# Nanobody variants against a RelE/ParE family toxin

The target is a type II toxin-antitoxin system RelE/ParE family toxin from Lactobacillales.

Target sequence: MEKPEFEIFIRPNGHAEFLDFLGTLSQDDQDMVNGLIKAVEDVGMLHAIRKQWVKKLARNLYELRMSTDDTIQRVIYFHVAGPRYIITHGFTKKQEKTPRRQI

Starting nanobody, numbered sequentially rather than by an antibody scheme: QLQLVESGGGLVQAGGSLRLSCTASGSNFDMGWFRQGPGKEREFVASIDWDDGETYYVDSVKGRFTISRDNAKNTLYLQMNSLKSEDTAVYYCAAIEVKGGLASLHWGKGTRVTVSS

In silico complex, binder last:
Amino acid sequence: MEKPEFEIFIRPNGHAEFLDFLGTLSQDDQDMVNGLIKAVEDVGMLHAIRKQWVKKLARNLYELRMSTDDTIQRVIYFHVAGPRYIITHGFTKKQEKTPRRQI
Amino acid sequence: QLQLVESGGGLVQAGGSLRLSCTASGSNFDMGWFRQGPGKEREFVASIDWDDGETYYVDSVKGRFTISRDNAKNTLYLQMNSLKSEDTAVYYCAAIEVKGGLASLHWGKGTRVTVSS
């Protein structure tokens, strides 16, 4: 029932690692990443996990993983309280293998 | 390889109705609609699951828009009723495919809907 509300972690000086990550992507890839985030906001976390749009990595820690061209975009976020989730950062991996070290 | 072709956009007066269509070149992916209004970011509108047909809607369109799919024709529909000026946007058909634990989001080219007062 409760829809997630995603927020971006912003440092006191206004800097946001997730926005830096988005800036490394083409506009089409930014639209794909943001589009999936918005889909998750509207269908809910339980549904998104069931459909494998999102992966639970650990208690209160989640990853949105998506294929864009020949690369993988990974967006890390965690649950704060109630509907609130905070996106900390994202990173790009060339397709084929999942790098566990970056989690 | 996955291709999405939208149609059915146009000019309509407030309070009117319009039906959008999207033909897909594949199957077994969740489908939906996003829209982008002038000067706004693209927003989710509605989706339908390929496996059980469960539907989801953004709150602003609930009760006015109906998403449906004809699996035999590989065609997605959005019936838009009681249209308002804030519904003016380019509407994008979208598909989400999951392979090996990786999601891929695919967009159509969009179809323009203009709601005049």

All structures and outcomes here are computed predictions, not laboratory measurements.

## CDR2 and the target helix around H47

Q: Binder Y56, at the edge of the CDR2 loop, rests against target V43 and H47 and hydrogen-bonds to H47. What does Y56F do?

A: It is predicted to strengthen binding, so this variant becomes the incumbent, the best design so far and the base for further mutations. F56 keeps the packing and gives up the hydrogen bond. The ring seems to be the useful part, and the hydroxyl may cost more to pull out of water than its bond repays.

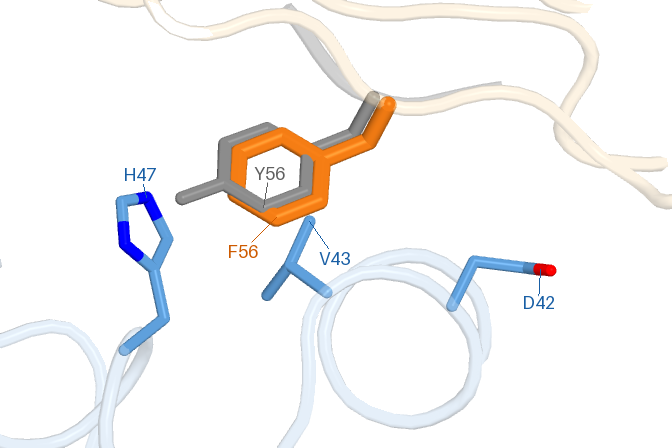
Y56F beside target D42, V43 and H47, with the old side chain gray, the new one orange and target residues blue. Each close-up shows one of several predicted models, with close polar atoms joined by dashes; some don't hold up in repeat predictions, and the text doesn't count them.

Q: Binder D49, in CDR2, hydrogen-bonds to target H47 and forms a salt bridge with R50, while binder F56 lies against target V43 and H47. How does D49S with F56Y fare?

A: This variant is less likely to bind, by the model, and is dropped. Y56 regains its bond to target H47, but S49 trades both aspartate contacts for a hydrogen bond to target K51. Either the lost charge or the restored hydroxyl could be responsible.

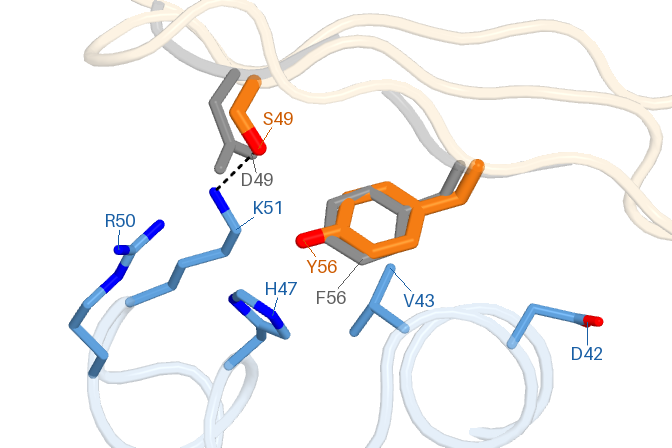
D49S and F56Y with target D42, V43, H47, R50 and K51.

## CDR3 and the target surface around L36, W53 and R65

Q: Binder K99, in the CDR3 loop, has no lasting contact with the target. What follows from K99R?

A: Predicted binding is essentially unchanged, and the incumbent keeps K99. Arginine finds no steady partner either, so preserving the charge here probably leaves the interface much as it was.

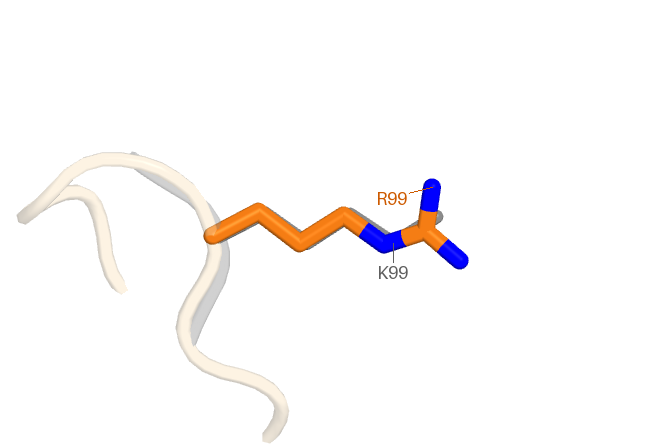
K99R, with no target residue near enough to show.

Q: Binder F56 touches target V43 and H47, and binder L105, late in CDR3, touches target G35 and L36. What happens with F56Y and L105I?

A: The pair is predicted to weaken binding and is set aside. I105 keeps the leucine's partners and adds target M32, while Y56 again bonds to target H47. Undoing Y56F may be enough to explain the decline, leaving the effect of I105 unknown.

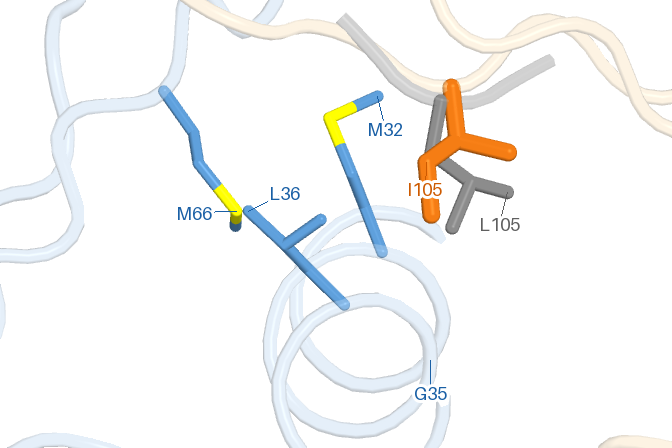
L105I with target M32, G35, L36 and M66.

Q: Binder D51 forms salt bridges with target R50 and K51, binder A103 pairs its backbone with that of target R65 and S67, and binder L105 meets target G35 and L36. What do D51G, A103R and L105F do together?

A: They make binding far less likely, by the model, and are discarded. The variant cannot be placed reliably on the target, so its contacts are unknown. Removing an acid beside basic residues and crowding the backbone pairing with larger side chains are both plausible causes.

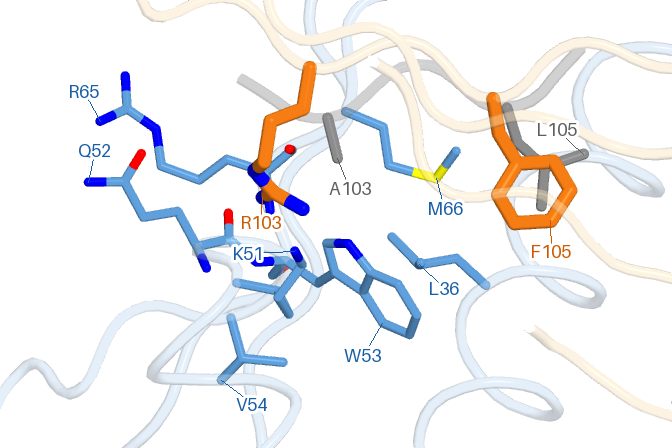
A103R and L105F laid onto the earlier design's pose, near target L36, W53, R65 and M66.

Q: Binder G101 only grazes target Q52 and R65, and binder A103 makes backbone hydrogen bonds to target R65 and S67. What is the effect of G101Q with A103I?

A: The model predicts weaker binding, so the incumbent stays. Q101 reaches target K55 and hydrogen-bonds to R65. I103 retains the backbone bonds and settles against target L36, W53 and M66, while binder L105 shifts from target L36 to M32. The added contacts do not explain the loss; crowding at 103 or reduced flexibility at 101 might.

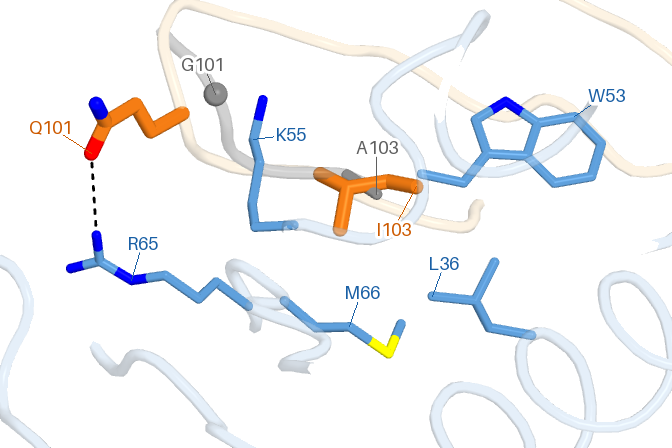
G101Q and A103I with target L36, W53, K55, R65 and M66.

Q: Binder I96, near the start of CDR3, leans on target W53. How does I96M compare?

A: It is predicted to weaken binding and is not kept. M96 touches target L36 as well as W53, but binder D30 loses its packing with target W53, and binder L105 with target L36. Methionine is flexible, and holding it still may cost more than the extra reach provides.

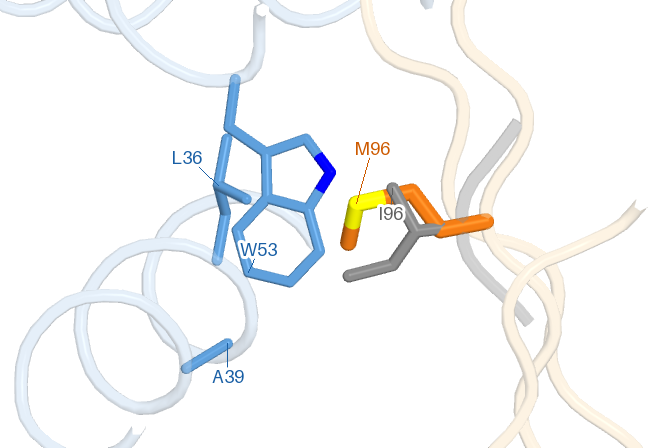
I96M with target L36, A39 and W53.

Q: Binder D49 engages target H47 and R50, binder I96 touches target W53, and binder S104 just brushes target S67. What comes of D49L, I96L and S104M?

A: By the model, this variant is less likely to bind, and the incumbent stands. L49 lies against target W53, L96 against target L36 and W53, and M104 against target S67. The new nonpolar contacts may not make up for the aspartate's polar bonds, though no single mutation can be blamed.

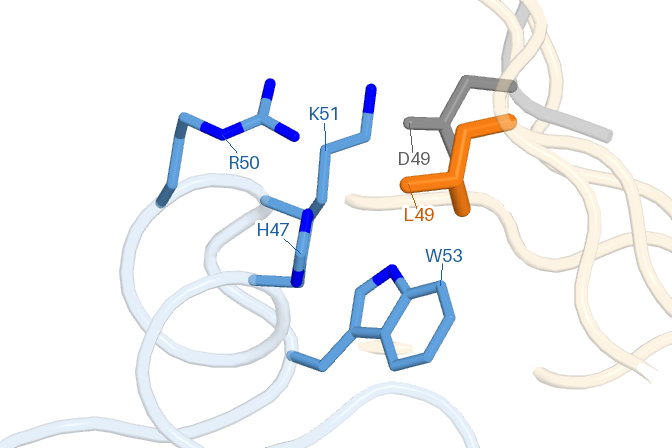
D49L with target H47, R50, K51 and W53.

Q: Binder L102 lies across target R65, S67 and I72. What does L102P do?

A: It is predicted to weaken binding greatly and is rejected. No trustworthy bound arrangement emerges. Proline restricts the backbone, so it may distort the stretch where neighbouring binder A103 pairs with the target strand.

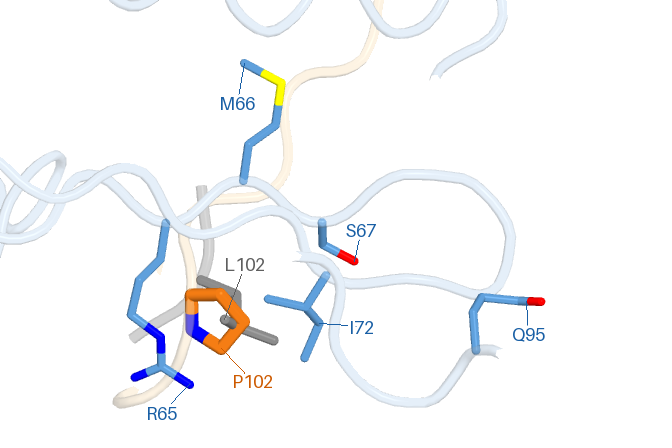
L102P with target R65, M66, S67 and I72.

Q: Binder G100 has no regular target partner, whereas binder L102 contacts target R65, S67 and I72. How does G100D with L102Y fare?

A: The variant is about as likely to bind as the incumbent, by the model, and does not replace it. D100 also lacks a steady partner. Y102 rests on target R65, M66 and Q73 and hydrogen-bonds to K93. An aromatic ring appears to fit here, although the two mutations could be offsetting each other.

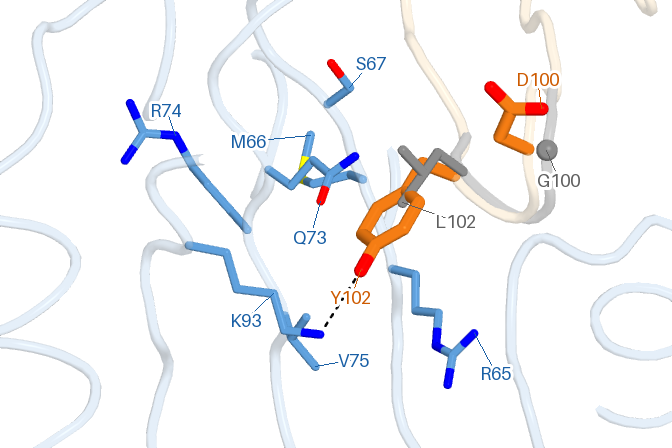
G100D and L102Y with target R65, M66, S67, Q73 and K93.

Q: Binder A103 holds target R65 and S67 through its backbone. What happens with A103M alone?

A: Binding becomes far less likely, by the model, so A103 stays. With no reliable placement of the variant, there are no contacts to read. A long side chain may not fit beside target L36 and W53 without pushing the paired backbones apart.

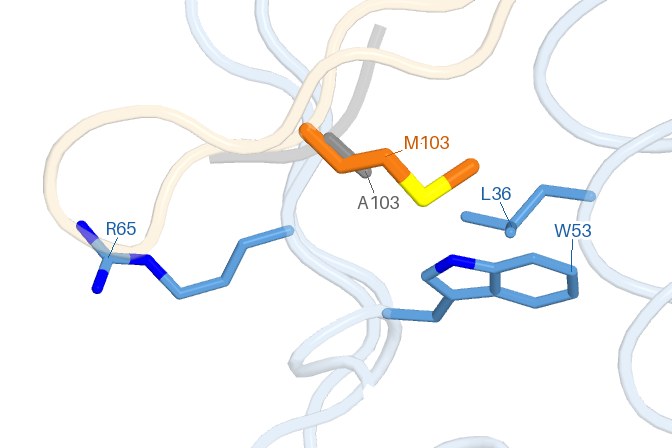
A103M with target L36, W53 and R65.

Q: Binder I96 touches target W53, and binder L102 touches target R65, S67 and I72. What do I96Y and L102Y do together?

A: They are predicted to strengthen binding and join F56 in the new incumbent. Y96 spans target L36, A39 and W53, and Y102 covers target R65, M66 and Q73. Binder D30 and L105 lose the same packing as with I96M, so those losses alone seem not to decide the outcome. A rigid ring may fill the space at 96 better than methionine does, but neither tyrosine is tested alone.

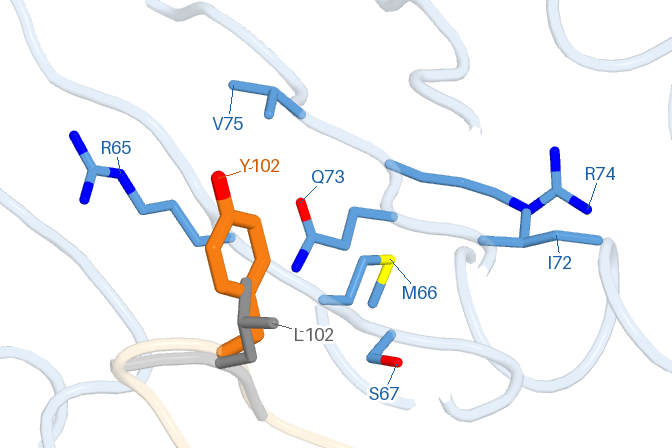
L102Y with target R65, M66, S67, I72 and Q73.

## The binder loops around target K51 and W53

Q: Binder D49 now hydrogen-bonds to target H47 and forms salt bridges with R50 and K51. Binder Y96 touches target L36, A39 and W53, and binder Y102 touches target R65, M66 and Q73. What follows from D49S, Y96I and Y102L?

A: The combination is predicted to weaken binding and is dropped. I96 and L102 resume their earlier contacts, and S49 keeps only a hydrogen bond to target K51. Giving up the tyrosine pair and losing the charge could each contribute.

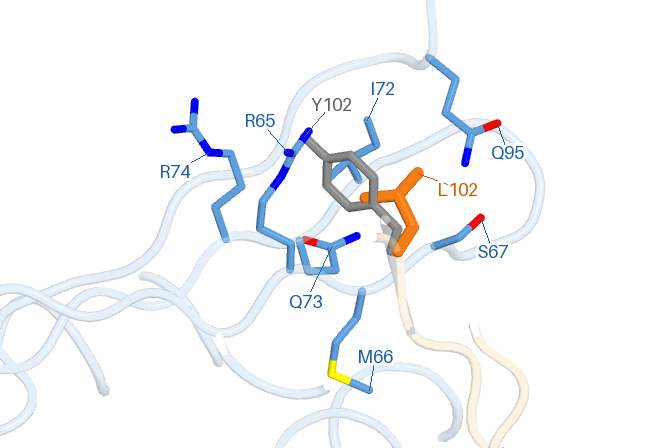
Y102L with target R65, M66, S67, I72 and Q73.

Q: With binder D49 engaging target H47, R50 and K51, what does D49S do by itself?

A: It makes binding less likely, by the model, and the incumbent is unchanged. S49 again bonds only to target K51, and binder Y102 shifts from target M66 and Q73 toward I72, gaining a hydrogen bond to R65. In this setting, a neutral hydroxyl seems a poor substitute for the salt bridges.

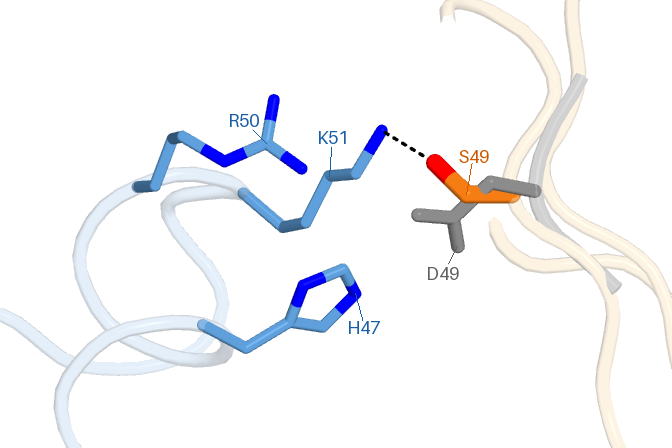
D49S with target H47, R50 and K51.

Q: Binder D30, in CDR1, sits against target K51 and forms a salt bridge with it. How does D30E compare?

A: The model predicts much weaker binding, so D30 stays. E30 leaves target K51, instead hydrogen-bonding to H47 and lying against H47 and W53. Binder D49 also loses its bond to target H47. Since the charge is the same, the extra length probably carries the acid out of position and disturbs the polar network.

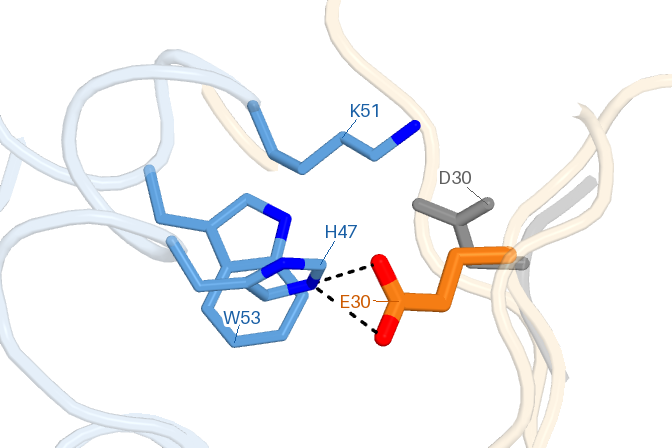
D30E with target H47, K51 and W53.

Q: Binder D49 engages target H47, R50 and K51, and binder E97 has no stable target contact. Binder A103 touches target W53 and pairs with the backbone of R65 and S67. What comes of D49S, E97P and A103V?

A: Together they are predicted to strengthen binding, and all three enter the incumbent. V103 keeps the backbone bonds and nestles against target L36, W53 and M66. S49 bonds to target K51, and P97 has no steady partner. Binder G101 and Y102 gain hydrogen bonds to target R65, while binder R42 loses its salt bridge to target D31.

Because D49S alone is unfavourable, the gain presumably depends on one or both of its companions. Valine may fill a small hollow and proline may steady CDR3, but their effects cannot be separated.

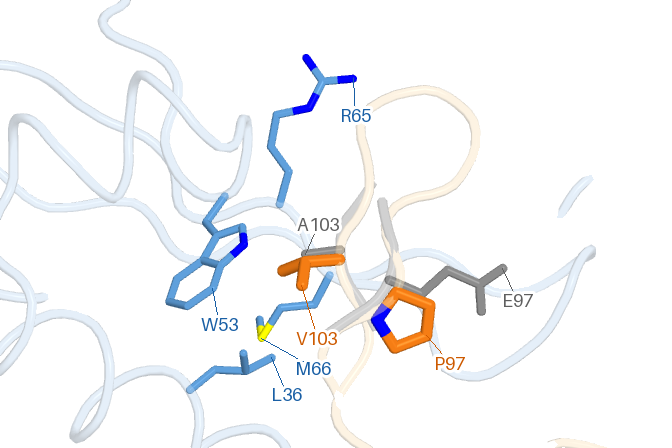
E97P and A103V with target L36, W53, R65 and M66.

## The whole interface

The best design overall carries D49S, Y56F, I96Y, E97P, L102Y and A103V. By the model, it is far more likely to bind than the starting nanobody, and its interface is predicted with confidence.

Final sequence: QLQLVESGGGLVQAGGSLRLSCTASGSNFDMGWFRQGPGKEREFVASISWDDGETFYVDSVKGRFTISRDNAKNTLYLQMNSLKSEDTAVYYCAAYPVKGGYVSLHWGKGTRVTVSS

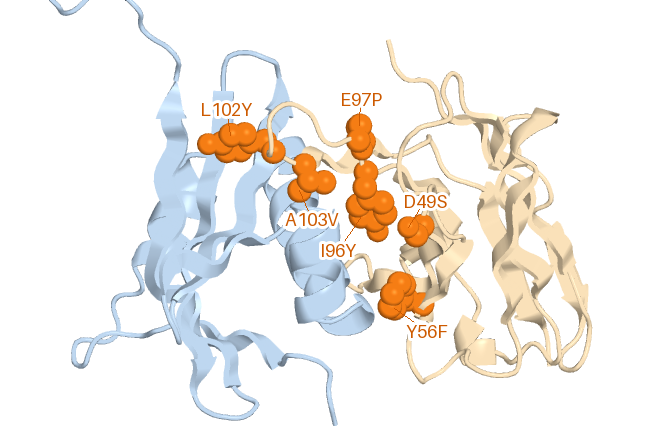
The final complex, with the target pale blue, the binder pale orange and side chains that differ from the start as orange spheres.

## What this target wants from a binder

The predictions favor a CDR3 whose backbone pairs with target R65 and S67 through binder position 103. A compact side chain suits that position: alanine, or valine in the best combination. They also favor tyrosines at binder 96 and 102 as a pair, one covering target L36, A39 and W53, the other target R65, M66 and Q73.

Against target V43 and H47, phenylalanine is preferred to tyrosine at binder 56. Binder F34, F44, L105 and W107 add packing along the target helix around G35 and A39, though their individual contributions are untested.

Target R50 and K51 are met by acids at binder 30, 51, 52 and 54, with the shorter aspartate strongly preferred to glutamate at 30. At binder 49, aspartate is favored over serine in the direct comparison, even though the best design carries serine.

The predictions argue most strongly against proline at binder 102, a long side chain such as methionine at 103, and glutamate at 30, and also disfavor methionine at 96. Extra contacts alone are a poor guide, since several variants gain them and are still predicted to bind more weakly.